# Changing a nanobody against blasticidin-S deaminase

The target is blasticidin-S deaminase from Bacillus cereus.

Target sequence: MKTFNISQQDLELVEVATEKITMLYEDNKHHVGAAIRTKTGEIISAVHIEAYIGRVTVCAEAIAIGSAVSNGQKDFDTIVAVRHPYSDEVDRSIRVVSPCGMCRELISDYAPDCFVLIEMNGKLVKTTIEELIPLKYTRN

Starting nanobody, numbered sequentially: QLQLVESGGGLVQAGGSLRLSCTASGSTFSMGWFRQGPGKEREFVAYIFGFSGSTYYADSVKGRFTISRDNAKNTLYLQMNSLKSEDTAVYYCAAQDVEYLSETVWGKGTRVTVSS

Folding the sequences together gives this model.
Amino acid sequence: MKTFNISQQDLELVEVATEKITMLYEDNKHHVGAAIRTKTGEIISAVHIEAYIGRVTVCAEAIAIGSAVSNGQKDFDTIVAVRHPYSDEVDRSIRVVSPCGMCRELISDYAPDCFVLIEMNGKLVKTTIEELIPLKYTRN
Amino acid sequence: QLQLVESGGGLVQAGGSLRLSCTASGSTFSMGWFRQGPGKEREFVAYIFGFSGSTYYADSVKGRFTISRDNAKNTLYLQMNSLKSEDTAVYYCAAQDVEYLSETVWGKGTRVTVSS
Repeated sequence: MKTFNISQQDLELVEVATEKITMLYEDNKHHVGAAIRTKTGEIISAVHIEAYIGRVTVCAEAIAIGSAVSNGQKDFDTIVAVRHPYSDEVDRSIRVVSPCGMCRELISDYAPDCFVLIEMNGKLVKTTIEELIPLKYTRN
Repeated sequence: QLQLVESGGGLVQAGGSLRLSCTASGSTFSMGWFRQGPGKEREFVAYIFGFSGSTYYADSVKGRFTISRDNAKNTLYLQMNSLKSEDTAVYYCAAQDVEYLSETVWGKGTRVTVSS
């Protein structure tokens, strides 16, 4: 898997996602935060929406992308998601998480050259969306 | 390896003040204070974010406690004013390592006892 150096701007992006979910955390409603940095340096953040019917639940990354696109921002540089522990978890750490398969498809469609921050073996790792969706389905 | 050392705990009368300190041995990101009272689980007290400098407080301490940091000394502070008996706890400094974001590093704790 191709990896890239972590920049100060990448650490800032993790902090923005972390701050967003810290502010908005609610058991059974919001426990994942996400942040996007555009190629012009703007940052968009969001939290996931948990729904009573599980298939209606919307990932934080999808909401961040949707918010950015709805405001005319389309050139994404880097995206990250973080998970806040539930109130009954002993480990209180907020952790960087990999995007789910649906979010990998969405990121790849809208920003095929986007960097993604993930956690591997307890460390922050920077890679591309291309590395996270090998052999992406196409109709051609 | 990141290490955190707390100091400043002690015995204080209700209504009094204490200032806790936490010195980090290396680079830190966001930092905070947690506490564990007798027979209770560890609970959040206050947090300060590394880049924004934003601070967050538990409802039980808002207006009475102030978190701050001195980056030159690599030290986190908790100014505790208007102390109450329910503030009696072991106070723990916490930080996330910049390379090991999935791990929270904890100090050994410093005891605060508030007498009536």

All structures here are predicted, and every binding outcome is computed from them rather than measured.

## Step 1: p.Phe49Leu + p.Val98Pro

Binder Phe49 rests against target Glu15, Thr18, Glu19 and Thr22, while Val98 grazes target Leu11. With leucine and proline introduced, is binding predicted to drop?

Yes, it is predicted to drop, so the starting design remains the reference. The variant cannot be placed reliably on the target, leaving no contacts to explain why.

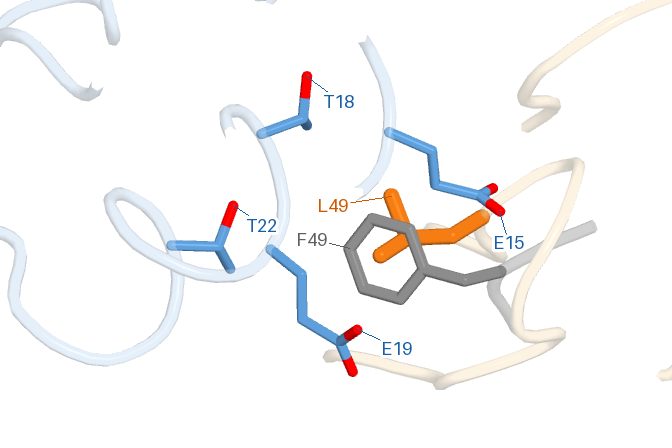
The p.Phe49Leu change (old side chain gray, new orange) beside target Glu15, Thr18, Glu19 and Thr22 (blue). Throughout, dashed lines are the polar contacts of just the one model drawn; only those that persist from model to model count as bonds in the text.

## Step 2: p.Ser54Asn

Binder Ser54 hydrogen-bonds to Glu19 on a target helix. Does asparagine make a better or worse binder?

A better one, by prediction, and it becomes the reference. Asn54 keeps the bond and also lies against Glu19, probably because its amide reaches farther than serine's hydroxyl.

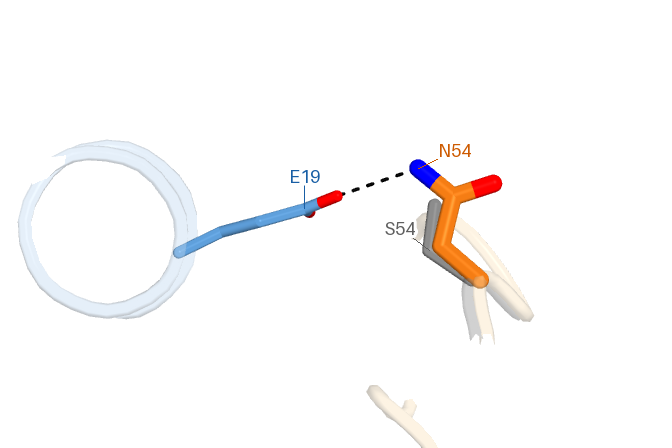
The p.Ser54Asn change beside target Glu19.

## Step 3: p.Phe49Leu + p.Val98Pro

With Asn54 present, Phe49 still covers the target helix, while Val98 has no stable contact. Is this pair a downgrade here?

No, it is predicted to be a lateral move, and the reference stays. Leu49 meets target Glu15 and Glu19. Binder Glu99 gains a backbone bond with target Leu124, perhaps offset by Phe51's lost packing against target Leu11 and Glu15.

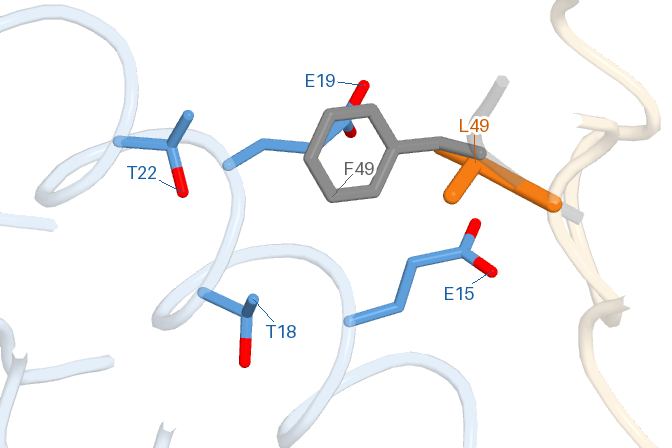
The p.Phe49Leu change beside target Glu15, Thr18, Glu19 and Thr22.

## Step 4: p.Phe49Leu + p.Gly50Leu

Next to the helix-facing Phe49, binder Gly50 bonds through its backbone to target Glu15. With leucine at both positions, is affinity gained or lost?

Predicted affinity rises, and both changes enter the reference. Leu49 meets target Glu15 and Glu19, and Leu50 preserves the backbone bond. The benefit may arise elsewhere: binder Phe29 and Val98 gain hydrophobic contact with target Val14 and Leu11, respectively, and Glu99 pairs backbones with target Leu124.

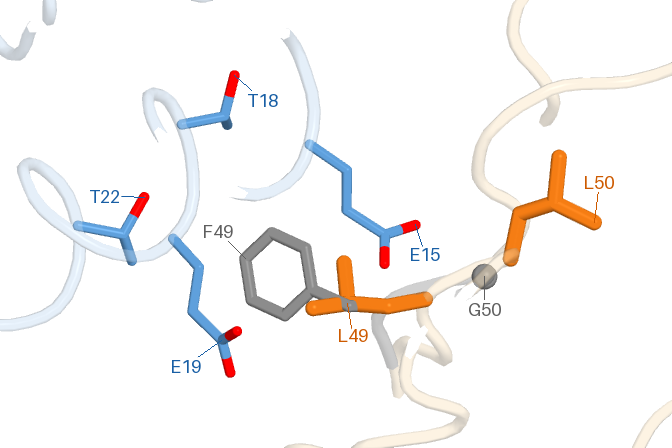
The p.Phe49Leu + p.Gly50Leu changes beside target Glu15, Thr18, Glu19 and Thr22.

## Step 5: p.Val98Glu + p.Leu101Val

Binder Val98 sits against target Leu11, and Leu101 against target Val14 and Leu124. Are these changes favourable?

No, they are predicted to be very unfavourable and are discarded. Glu98 only brushes Leu11, Val101 misses Val14, and Glu99 loses its backbone pairing. Added charge, shorter reach or both probably suit this hydrophobic patch poorly.

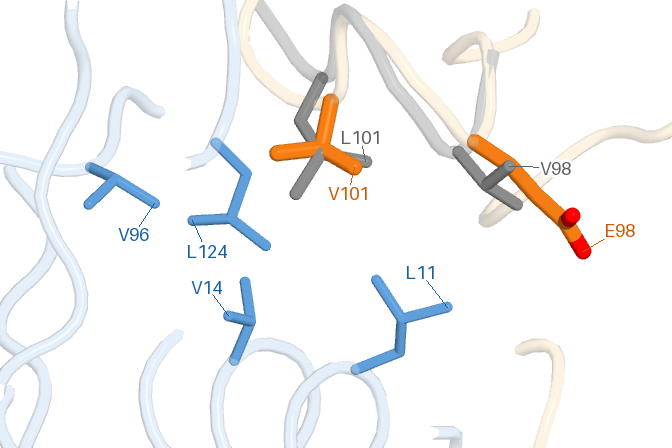
The p.Val98Glu + p.Leu101Val changes beside target Leu11, Val14, Val96 and Leu124.

## Step 6: p.Tyr56Thr + p.Ser102Tyr

Binder Tyr56 touches and hydrogen-bonds to target Glu19; Ser102 touches target Arg95 and bonds to target Glu119. If both are replaced, is binding predicted to drop?

Yes, a steep drop is predicted, and the reference stands. Thr56 loses Glu19, while Tyr102 keeps serine's partners and adds target Gly122. The shortened side chain at 56, or the accompanying loss of Glu99's backbone pairing, may outweigh that addition.

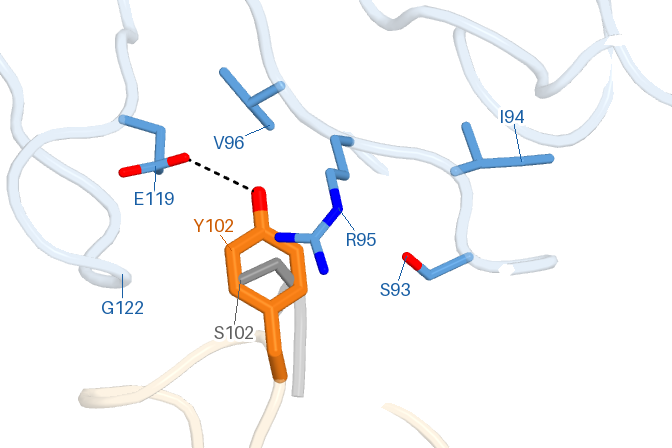
The p.Ser102Tyr change beside target Ser93, Ile94, Arg95, Val96, Glu119 and Gly122.

## Step 7: p.Ser52Tyr + p.Ser102Ala

Binder Ser52 bonds through its backbone to target Glu15, and Ser102 engages target Arg95 and Glu119. Does this pair make a better or worse binder?

A much worse one, as modelled, so it is dropped. Tyr52 adds contacts with target Glu12 and Glu15, but Ala102 trades serine's partners for a backbone bond to target Ser93. The missing hydroxyl may be costly, though tyrosine's bulk could also contribute.

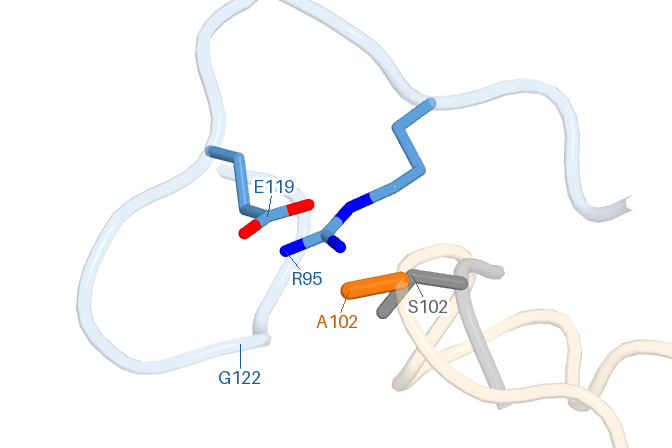
The p.Ser102Ala change beside target Arg95, Glu119 and Gly122.

## Step 8: p.Glu99Ser

Binder Glu99 bonds backbone to backbone with Leu124 on a target strand. Should serine count as a downgrade?

Yes, a predicted downgrade, so Glu99 stays. Ser99 merely skims target Gly122, Lys123 and Leu124, although binder Tyr100 gains a bond to Lys123. The side chain apparently influences whether the backbone can pair.

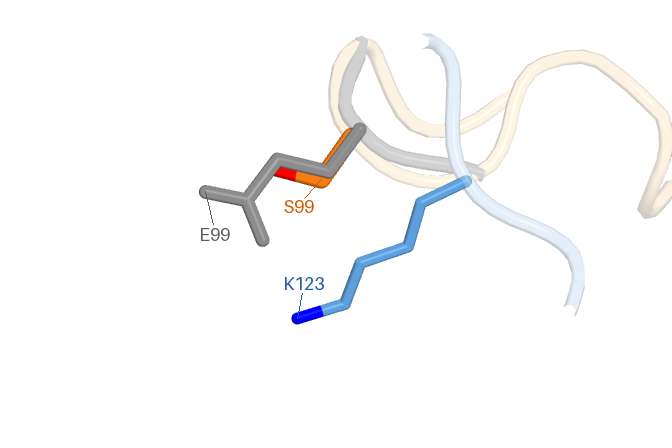
The p.Glu99Ser change beside target Lys123.

## Step 9: p.Tyr56Asn + p.Ser102Asp

Binder Tyr56 and Ser102 hydrogen-bond to target Glu19 and Glu119, respectively. Does this variant gain or lose affinity?

It loses predicted affinity heavily and is set aside. Asn56 makes no lasting contact, Asp102 puts negative charge beside Glu119, and Glu99's backbone pairing disappears. Repulsion is plausible, but cannot be separated from losing Tyr56.

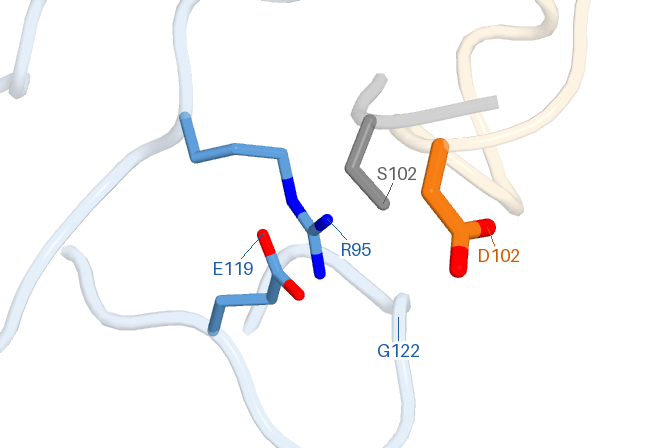
The p.Ser102Asp change beside target Arg95, Glu119 and Gly122.

## Step 10: p.Ser30Thr + p.Val98Pro

Binder Ser30 has no consistent target partner, and Val98 leans on target Leu11. Are threonine and proline favourable here?

Yes, they are predicted to be highly favourable, and both join the reference. Thr30 has no consistent partner either, Pro98 retains Leu11, and binder Leu101 loses target Leu124, so contacts do not explain the gain. Proline may stiffen the loop, but neither change is tested alone.

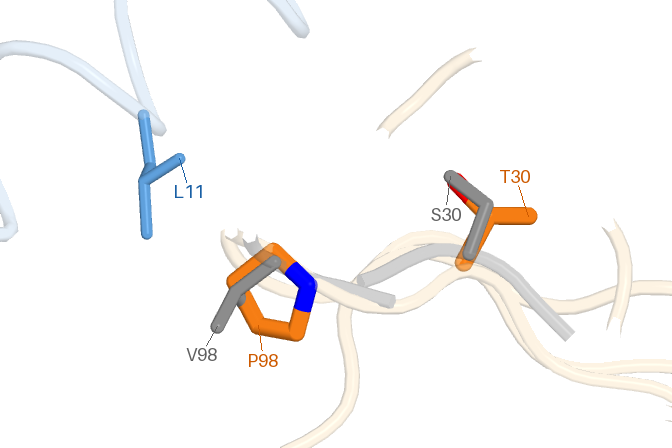
The p.Ser30Thr + p.Val98Pro changes, with target Leu11.

## Step 11: p.Leu50Arg + p.Leu101Ile

Binder Leu50 bonds through its backbone to target Glu15, and Leu101 touches target Val14. With these replacements, is binding predicted to fall?

Yes, it is predicted to fall, so both leucines stay. Arg50 keeps the backbone bond, while Ile101 moves from target Val14 to Val96. Isoleucine's different branching may fit less well, or arginine may be responsible.

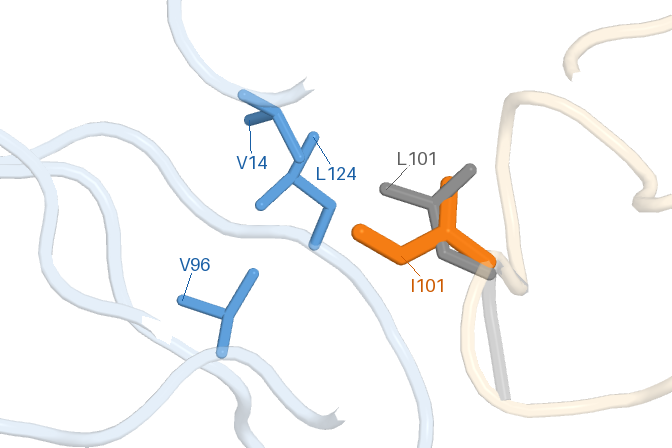
The p.Leu101Ile change beside target Val14, Val96 and Leu124.

## Step 12: p.Leu50Arg + p.Gln96His

Binder Leu50 has its backbone bond to target Glu15, whereas Gln96 lacks a regular partner. Is the resulting binder better or worse?

Worse, by prediction, and the reference holds. Arg50 adds a hydrogen bond to target Gln8, and His96 finds no partner. These contacts do not explain the decline, though arginine's presence in both this step and the previous one casts suspicion on it.

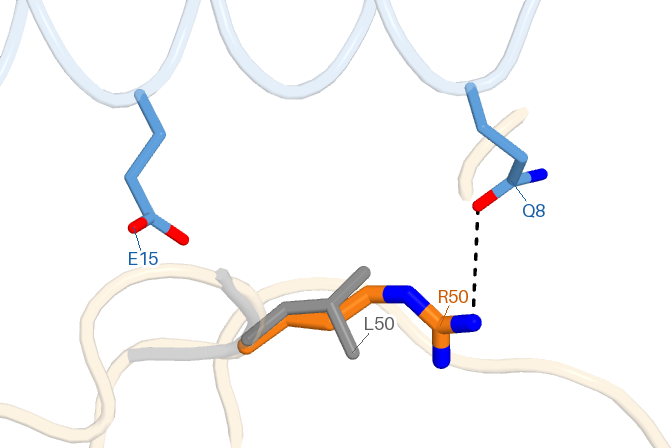
The p.Leu50Arg change beside target Gln8 and Glu15.

## Step 13: p.Leu49Tyr + p.Pro98Thr

Binder Leu49 lies against target Glu15 and Glu19, and Pro98 against target Leu11. Is this variant a downgrade?

Yes, a slight predicted one, and it is not kept. Tyr49 and Thr98 touch the same partners, so contacts offer little explanation; losing proline's rigidity might matter.

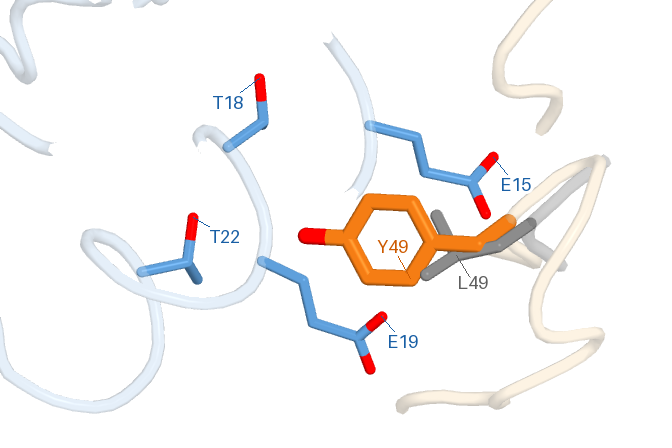
The p.Leu49Tyr change beside target Glu15, Thr18, Glu19 and Thr22.

## Step 14: p.Phe29Leu + p.Tyr47Thr

Binder Phe29 spans target Leu11, Val14 and Glu15, while Tyr47 just reaches target Thr22. Do the smaller side chains gain or lose affinity?

Predicted affinity falls sharply, and the reference stays. Leu29 reaches only Leu11, Thr47 has no stable contact, and binder Phe51 and Pro98 lose packing against target Gln8 and Leu11, respectively. Phe29's ring probably anchors this patch, though Tyr47 may also matter.

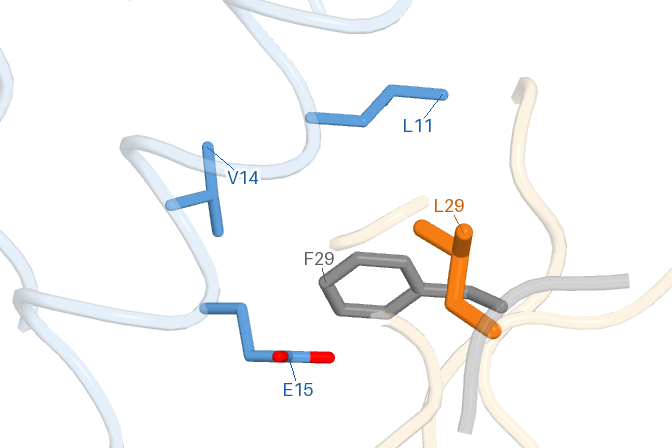
The p.Phe29Leu change beside target Leu11, Val14 and Glu15.

## What the target wants

The best design comes from step 10, carries p.Ser30Thr + p.Phe49Leu + p.Gly50Leu + p.Ser54Asn + p.Val98Pro, and is predicted to bind far better than the start, with a confidently modelled interface.

Final sequence: QLQLVESGGGLVQAGGSLRLSCTASGSTFTMGWFRQGPGKEREFVAYILLFSGNTYYADSVKGRFTISRDNAKNTLYLQMNSLKSEDTAVYYCAAQDPEYLSETVWGKGTRVTVSS

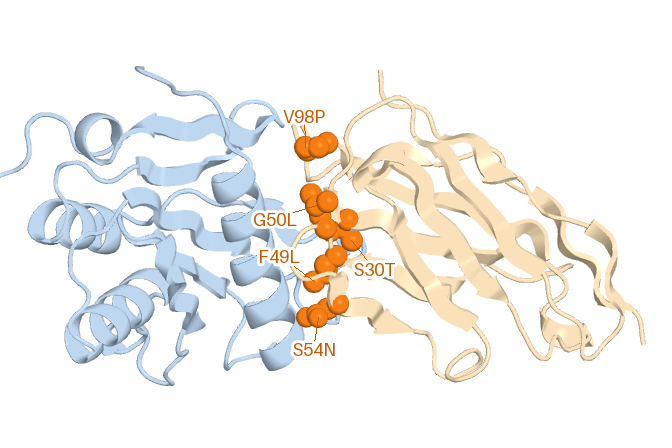
The final complex, with the target pale blue, the binder pale orange and changed side chains as orange spheres.

The predictions favour nonpolar side chains over target Leu11 and Val14, supplied by binder Phe29, Phe51, Pro98 and Leu101. Along the helix's acidic stretch, they favour leucines at binder 49 and 50, backbone bonds from positions 50–52 to target Glu15, and hydrogen bonds from Asn54 and Tyr56 to target Glu19. At the strands, they favour Glu99 pairing with target Leu124, Tyr100 against target Gly122 and Lys123, and Ser102's small hydroxyl beside target Glu119.

They disfavour serine at binder 99 and, on evidence from paired changes only, smaller residues at 29 or 56, charge at 50, 98 or 102, and valine or isoleucine at 101. Extra contacts alone are insufficient: a salt bridge from Glu99 to target Lys123 appears only in variants predicted to bind less well.